# Recognizing a Bacteroidales dehydratase with a minibinder

A glutamate stands on a helix amid a largely nonpolar patch of isoleucines, prolines and phenylalanines, so a partner must accommodate a charge while covering a greasy surface. This site belongs to the target, hydroxymyristoyl-ACP dehydratase from Bacteroidales, and a 63-residue minibinder meets it with a face of β-strands.

Target sequence: MRKVPIIHGEGILNLIPQRPPIVMVGSFCGIEGNCSYSALTITADNIFCQGDELQEAGIIEHIAQSAAARIGYLYLQKNEPVPLGFIGSVDKLILHRLPKVGQELFTEITIIQEVFDITLISACVSAAEEMIAECRMKIFLDKK

Starting binder: GWLIFPLTPDIQKLFYEDVTMFVIRRKKTTQIIVVRDGKVKRYEVPNEYALEFLEEVMELEEQ

Modelled complex:
């Protein structure tokens, strides 16, 4: 079942600090409980594509930006400046397959734990209803 | 200075001012992707020369 985007296009730029050509989230589809949802259509000109496939570094960047989009969304809703986030670590990464140009990535970010300025998330990325990748990621927020 | 984020054993993300760089080690070569001001530079170098070449790229981007 496809989630309906609530923020897409240029609106994504209000949620994350990255700018073209390294914007790796196309839409943000909302939050349900401790989960958030985002999507990206893979285009042939994506800088992380080699041949017809999005490479591992692009998948990691998509996950990181998906987590950043959730954080940005929440801060904008409470009318606060969006903090900078940095990837502290990527753990337990499993890459089932590389997705292809033309496919749409659908990503679920689940908040596992928040301690001080560190947020631990898990990520599940799918395309065409097949698992693409999963991992745990620690994100450090600079709330200053 | 450069901020270095080791994402996986084979992938590093580096940040310096407005420069974002990805260093991706493959089987025989290392790919370096540099993004600044909407422009992308790509390098691919044999693994045995990757460290020296990366240092040169970092110096170039600092200028």
């Amino acid at each position: 079942m496809r989630k309906v985007p609530i923020i897409h296009g240029e609106g994504i730029l209000n949620l994350i600090p990255q700018r073209p050509p390294i914007v790796m989230v196309g839409s943000f589809c909302g939050i349900e409980g401790n989960c958030s949802y985002s999507a990206l259509t893979i285009t042939a000109d994506n800088i992380f594509c080699q041949g017809d496939e999005l490479q591992e570094a692009g998948i990691i960047e998509h996950i990181a930006q998906s987590a950043a989009a959730r954080i940005g969304y929440l801060y904008l809703q409470k009318n606060e400046p969006v903090p900078l986030g940095f990837i502290g670590s990527v753990d337990k990464l499993i890459l089932h397959r590389l997705p292809k140009v033309g496919q749409e990535l659908f990503t679920e970010i689940t908040i596992i734990q928040e301690v001080f300025d560190i947020t631990l998330i898990s990520a599940c990325v799918s395309a065409a209803e097949e698992m693409i990748a999963e991992c745990r990621m620690k994100i450090f927020l600079d709330k200053k | 200075g450069w901020l270095i984020f080791p994402l996986t054993p084979d992938i590093q993300k580096l940040f310096y001012e407005d420069v974002t760089m990805f260093v991706i080690r493959r089987k025989k070569t290392t790919q370096i992707i540099v993004v600044r001001d909407g422009k992308v530079k790509r390098y691919e170098v044999p693994n045995e020369y990757a460290l020296e070449f990366l240092e040169e790229v970092m110096e170039l981007e600092e200028q």

All structures and changes in binding described here are computational predictions rather than experimental observations. Each candidate makes its edits in the current lead, the best binder so far.

## 1. F22Y+R42K

Binder Phe22 lies against target Phe48 and that glutamate, Glu61, while Arg42 rests on target Ile47 and hydrogen-bonds to its backbone. The pair is predicted to strengthen binding and is carried forward.

Tyr22 keeps the ring contacts and adds a hydrogen bond to Glu61, and Lys42 does what arginine did. Binder Ile33 and Val40 now reach target Phe48 and Ile47, respectively. The added bond and broader packing probably help, though neither edit is tested alone.

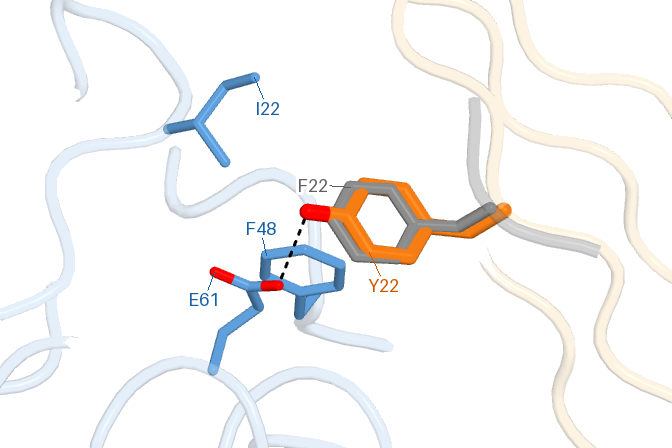
F22Y near target Ile22, Phe48 and Glu61, with the old side chain gray, the new one orange and target residues blue. In every panel, a dashed line is a polar contact in that particular model; a bond that most other predictions lack is treated as absent in the text.

## 2. I11V+V35Y

Binder Ile11 covers Glu56 and Ala57 on the target helix, and Val35 meets target loop residues Pro21 and Ile22. This candidate is inferior by the score.

Both positions keep their partners, and Val11 adds target Ile60. However, binder Thr20 leaves Ile22 and binder Asp10 approaches Glu56, suggesting lost packing and charge repulsion.

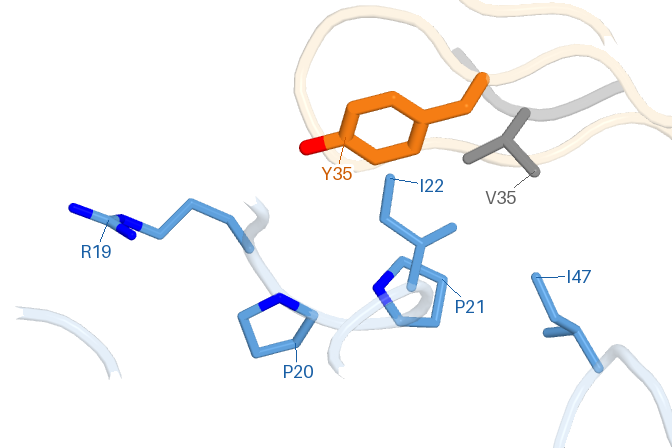
V35Y beside target Arg19, Pro20, Pro21, Ile22 and Ile47.

## 3. L7N+V40I

Leu7, on the binder's first strand, touches target Ile87; Val40, on the fifth, touches target Pro21 and Ile47. Binding is predicted to weaken greatly.

Asn7 gains a backbone hydrogen bond with target Val90 but gives up Ile87, while Ile40 keeps both contacts. The bond seemingly cannot repay the lost nonpolar packing.

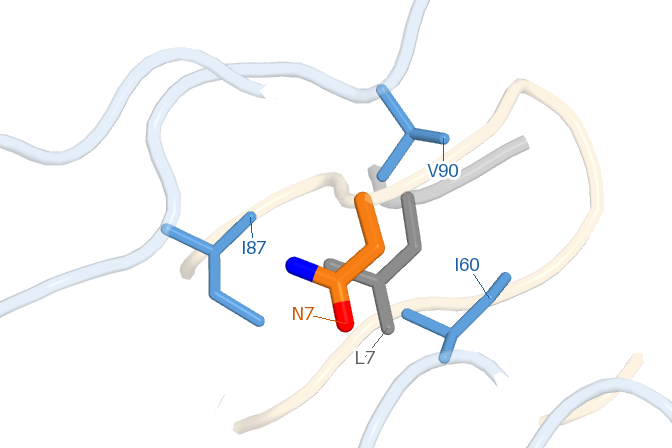
L7N with target Ile60, Ile87 and Val90.

## 4. V40I+K42E

Binder Val40 and Lys42 share target Ile47, with the lysine bonding to its backbone. The edits are predicted to be strongly deleterious.

No reliable bound arrangement emerges. A glutamate side chain cannot donate a hydrogen bond as lysine does, which may contribute.

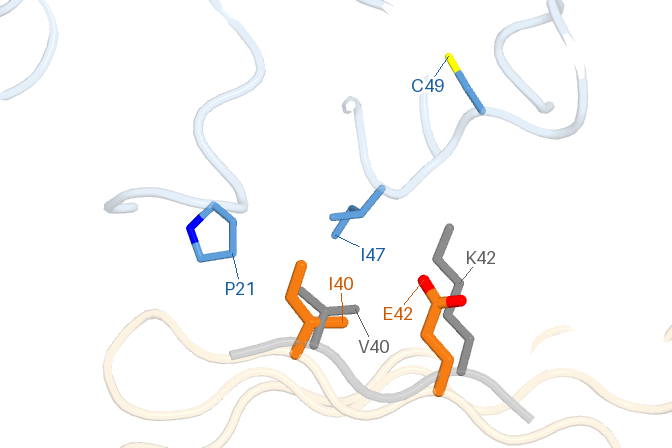
V40I+K42E with target Pro21, Ile47 and Cys49.

## 5. Y22R+R26L+V35L

Binder Tyr22 engages target Phe48 and Glu61, loop residue Arg26 hydrogen-bonds to target Gln50, and Val35 covers target Pro21 and Ile22. By the score, the result is far inferior.

Its placement is too uncertain to assign contacts. Arginine could in principle pair with Glu61, but may be a poor substitute for a ring against Phe48.

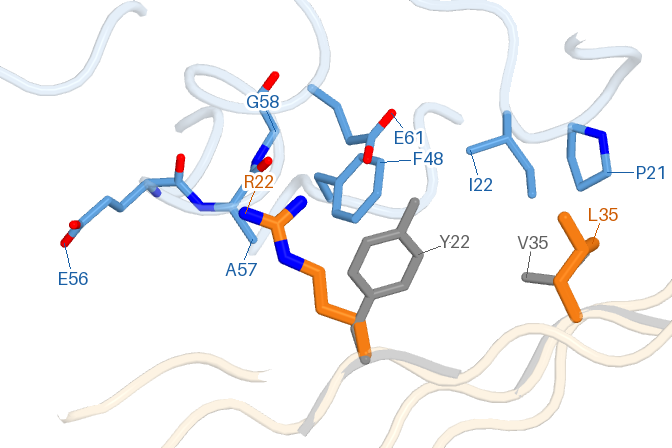
Y22R+V35L, laid onto the earlier design's pose, with target Pro21, Ile22, Phe48 and Glu61.

## 6. I33L+G38N+V40I

Binder Ile33 contacts target Phe48, Gly38 grazes target Pro20 and Pro21, and Val40 sits against target Pro21 and Ile47. The combination is predicted to weaken binding.

Leu33 adds a contact with Ile47, but binder Lys42 loses both its packing and its hydrogen bond there. The reshaped neighbors may displace it.

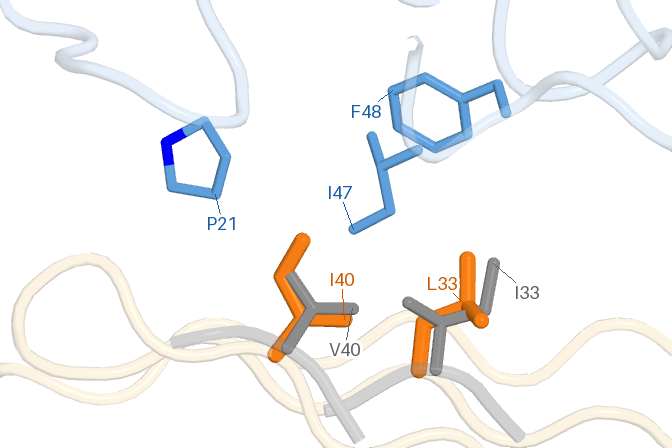
I33L+V40I near target Pro21, Ile47 and Phe48.

## 7. I11N+T20I+V40M

Binder Ile11 lies on target Glu56 and Ala57, Thr20 on target Ile22, and Val40 on target Pro21 and Ile47. The predicted effect is severely deleterious.

No dependable complex is available to explain it. A polar amide facing the methyl group of Ala57 is one possible cost.

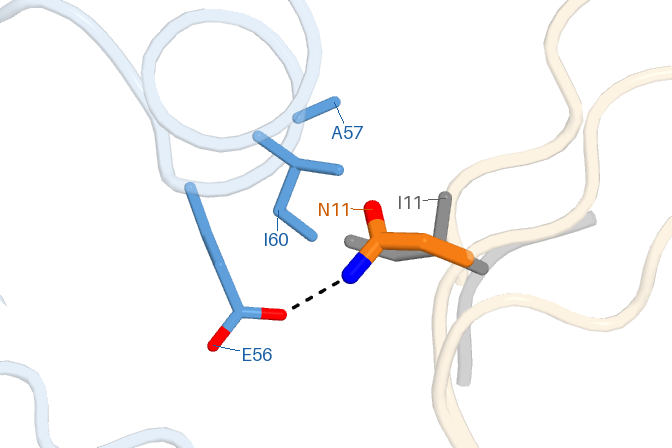
I11N beside target Glu56, Ala57 and Ile60.

## 8. F5E+Y22W+R26K

Binder Phe5 leans on target Phe86, Tyr22 touches target Phe48 and bonds to Glu61, and Arg26 bonds to target Gln50. This candidate is superior by the score and becomes the current lead.

Glu5 retains Phe86, adds packing with target Ile87 and hydrogen-bonds to its backbone. Trp22 spans target Ile22, Phe48 and Glu61, and binder Leu7 gains target Val90. Together these gains appear to outweigh the two hydrogen bonds surrendered, to Glu61 and to Gln50, which Lys26 only brushes.

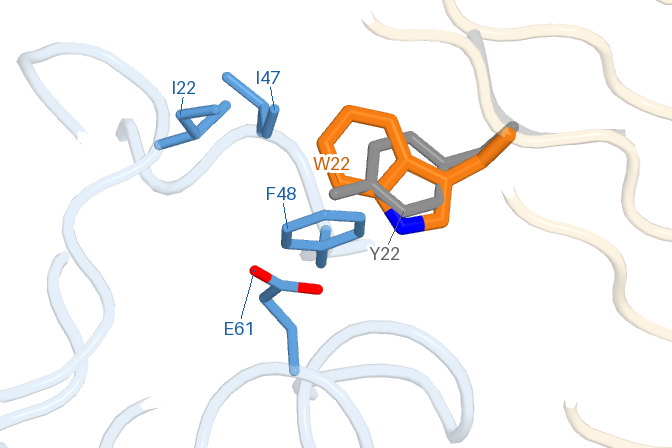
Y22W among target Ile22, Ile47, Phe48 and Glu61.

## 9. I11V+F15V

On the binder's second strand, Ile11 touches target Glu56 and Ala57, whereas Phe15 has no lasting target contact. Shrinking both is predicted to weaken binding.

Val11 keeps only Ala57. Reduced coverage of the helix may matter, as may lost support within the binder.

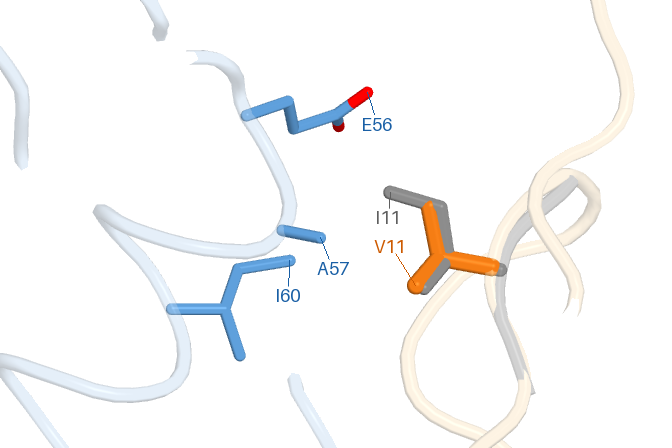
I11V with target Glu56, Ala57 and Ile60.

## 10. I11V+F15V+Q31L

The same two edits are joined by one at binder Gln31, which has no regular target partner. The candidate is far inferior to the current lead by the score.

Leu31 reaches target Gln50 and Val11 adds target Ile60, but binder Glu5 loses all its contacts and binder Asp10 nears target Glu56. Adding Q31L thus seems to deepen the loss, perhaps by shifting the binder away from the target strand.

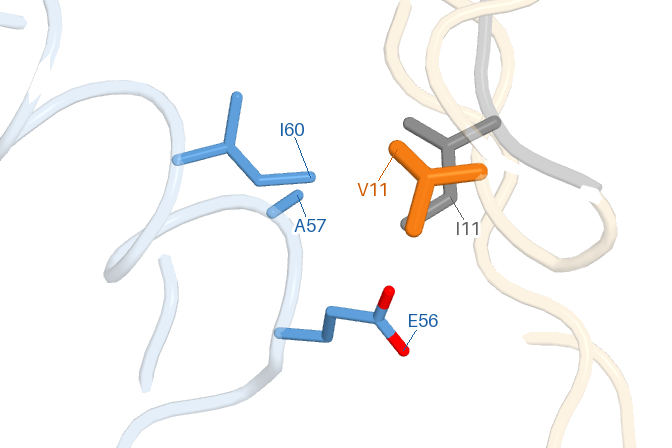
I11V facing target Glu56, Ala57 and Ile60.

## 11. W22I+I24L+V35K

Binder Trp22 bridges target Ile22, Phe48 and Glu61; Ile24 meets target Ala57; and Val35 meets target Pro21 and Ile22. A sharp weakening of binding is predicted.

The binder cannot be placed with confidence. Removing the large ring and bringing a charge to a nonpolar loop are both plausible causes.

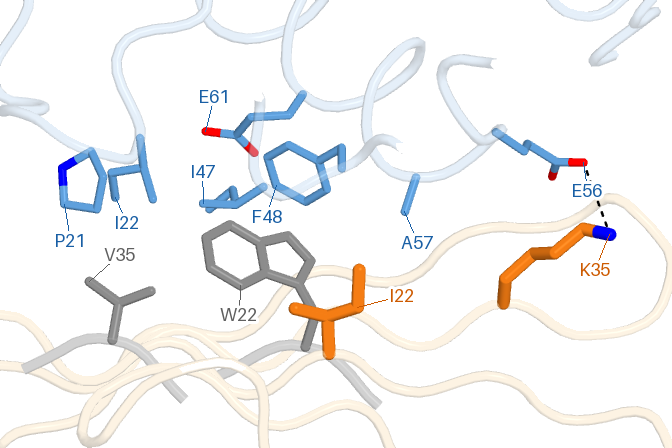
W22I+V35K near target Pro21, Ile22, Phe48 and Glu61.

## 12. I11V+K26L+V35Q

Binder Ile11 contacts target Glu56 and Ala57, Lys26 skims target Gln50, and Val35 rests on target Pro21 and Ile22. These edits are predicted to be highly deleterious.

Gln35 bonds to the backbone of target Arg19 but leaves Pro21. Val11 loses Glu56, which binder Asp10 approaches. Although binder Trp22 also gains a bond to target Glu61, the new contacts apparently fail to offset lost packing and repulsion.

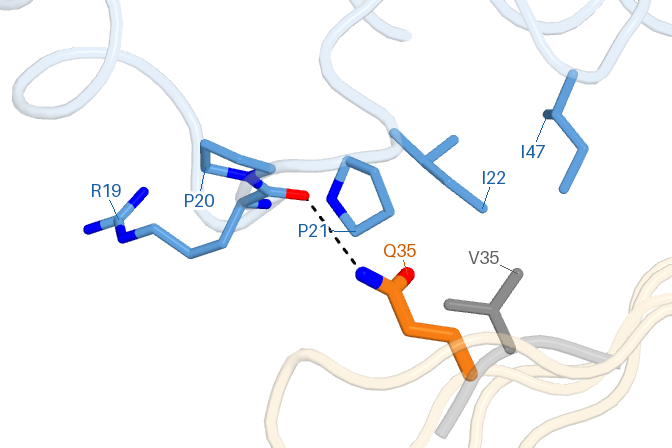
V35Q beside target Arg19, Pro20, Pro21, Ile22 and Ile47.

## 13. W22Y+I24G+K42E

Binder Trp22 covers target Ile22, Phe48 and Glu61, Ile24 touches target Ala57, and Lys42 holds target Ile47. The score marks this candidate as far inferior.

No trustworthy pose results. Tyrosine was accommodated earlier, so suspicion falls more on glycine, which removes packing and tends to destabilize strands, and on the charge reversal.

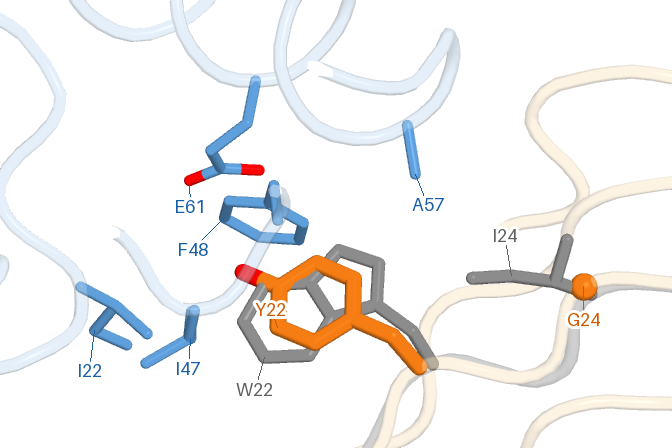
W22Y+I24G with target Ile22, Ile47, Phe48, Ala57 and Glu61.

## 14. L7Y+K13L+V40I

Binder Leu7 nestles against target Ile87 and Val90, Lys13 forms a salt bridge with target Glu61, and Val40 touches target Pro21 and Ile47. Binding is predicted to weaken substantially.

Leu13 hardly reaches Glu61, Tyr7 trades Val90 for target Ile60, and Ile40 keeps its partners. Binder Tyr7 and Trp22 both hydrogen-bond to Glu61, but neutral donors may not replace a countercharge.

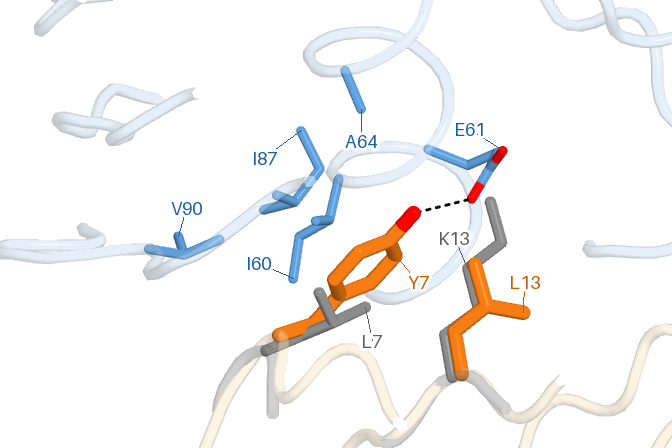
L7Y+K13L among target Ile60, Glu61, Ala64, Ile87 and Val90.

## 15. L7F+I11L+I33V

Binder Leu7 contacts target Ile87 and Val90, Ile11 target Glu56 and Ala57, and Ile33 target Phe48. This all-nonpolar exchange is inferior by the score.

Phe7 and Leu11 both reach target Ile60, and Phe7 makes a backbone bond with Val90. Yet Leu11 leaves Glu56 and Val33 leaves Phe48, losses that may outweigh the gains.

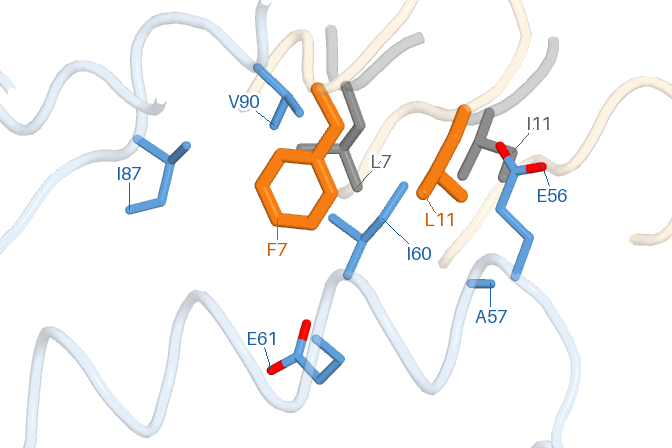
L7F+I11L near target Glu56, Ala57, Ile60, Glu61, Ile87 and Val90.

## 16. Q31L+L60E

Neither Gln31, on the binder's fourth strand, nor Leu60, on its helix, consistently touches the target. The pair is predicted to be deleterious.

Leu31 merely grazes target Gln50, and Glu60 finds no partner. The contacts do not explain this result.

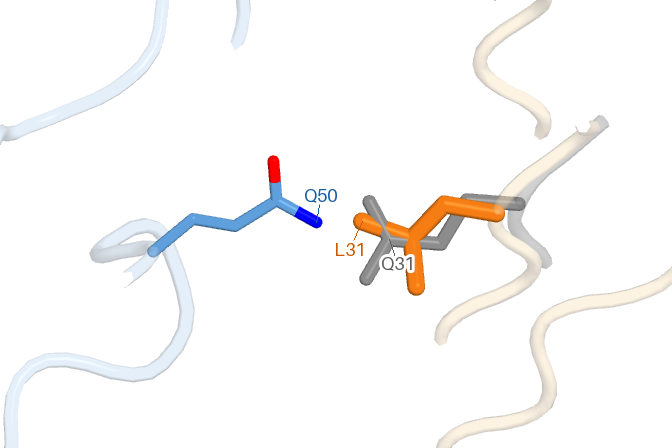
Q31L beside target Gln50.

## 17. E5F+P6Q+K42L

Binder Glu5 engages target Phe86 and Ile87, Pro6 lightly touches target Gly88 and Ser89, and Lys42 grips target Ile47. Predicted binding weakens greatly.

Phe5 keeps only Phe86, Gln6 and Leu42 make no stable contact, and binder Leu7 loses target Val90. Losing the bonds to the backbones of both Ile87 and Ile47 is a likely cause, despite new contacts elsewhere.

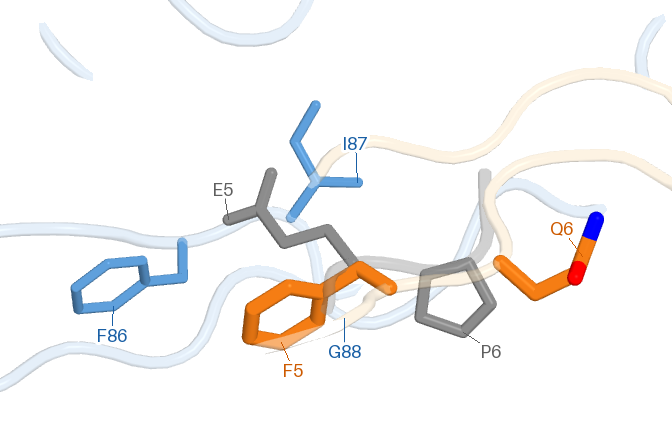
E5F+P6Q along target Phe86, Ile87 and Gly88.

## 18. I11V+F53L

Binder Ile11 sits on target Glu56 and Ala57, while Phe53, in the binder's helix, has no persistent target contact. The candidate is far inferior by the score.

Val11 adds target Ile60, and binder Glu5 slips off target Phe86. Such modest changes hardly explain the loss; Phe53 may support the binder's fold.

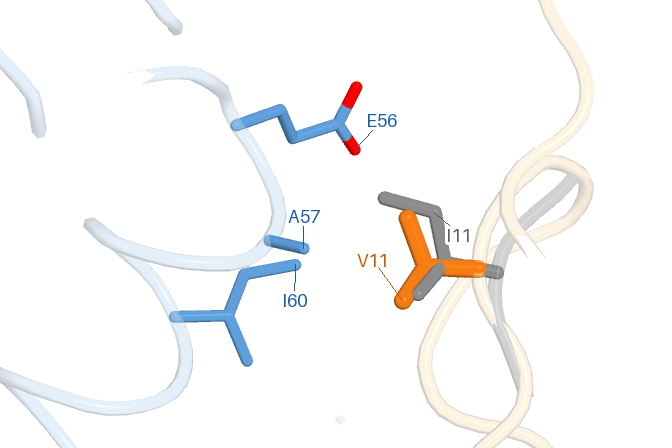
I11V near target Glu56, Ala57 and Ile60.

## 19. I11V+Q31L

Binder Ile11, against target Glu56 and Ala57, changes along with the unengaged Gln31. The predicted effect is deleterious.

The contacts mirror candidate 10: Leu31 meets target Gln50, binder Glu5 disengages, and binder Asp10 nears Glu56. The smaller penalty with binder Phe15 retained suggests that this ring contributes indirectly.

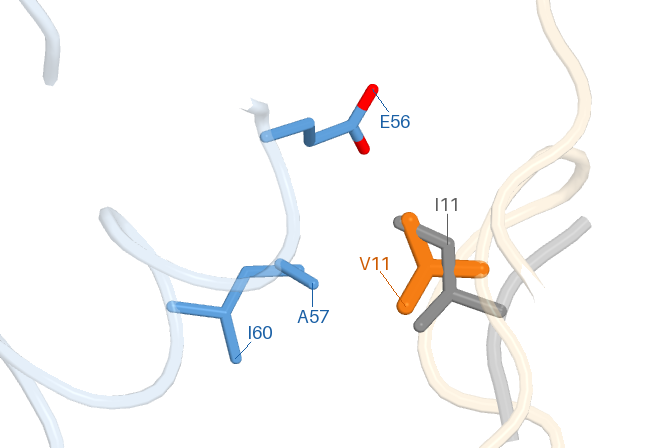
I11V alongside target Glu56, Ala57 and Ile60.

## What the target asks of a binder

The best design is candidate 8, which carries F5E+F22W+R26K+R42K relative to the start. It is far superior to the start by the score, and its interface is predicted with confidence.

Final sequence: GWLIEPLTPDIQKLFYEDVTMWVIRKKKTTQIIVVRDGKVKKYEVPNEYALEFLEEVMELEEQ

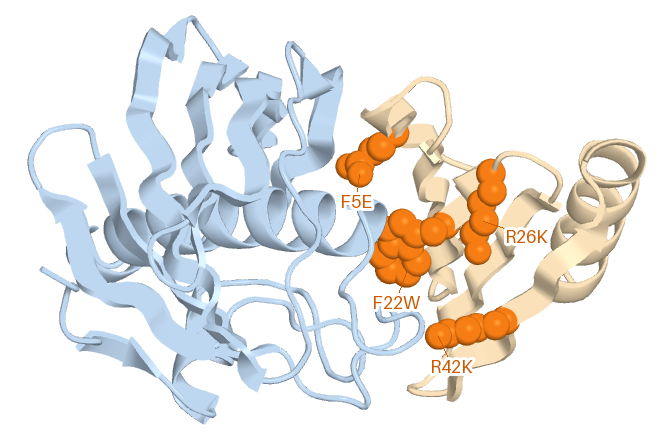
The final complex, with the target pale blue, the binder pale orange and side chains that differ from the start as orange spheres.

The predictions favor an aromatic ring at binder position 22, tryptophan in the best design, across target Ile22, Phe48 and Glu61, with binder Lys13 balancing the glutamate. Around these they favor aliphatic side chains: Leu7 on target Ile87 and Val90, Ile11 and Ile24 on the target helix, Ile33 on target Phe48, and Val35 and Val40 on target Pro21. Binder Glu5 and Lys42 combine packing with hydrogen bonds to the target backbone at Ile87 and Ile47.

Because the edits come in groups, individual blame is uncertain. Still, the predictions disfavor candidates that put polar groups at the aliphatic positions, remove Lys13 or Lys42, bring binder Asp10 toward target Glu56, or shrink binder Phe15 or Phe53. Even the conservative I11V and V40I appear only in inferior candidates, and extra contacts alone do not ensure stronger predicted binding.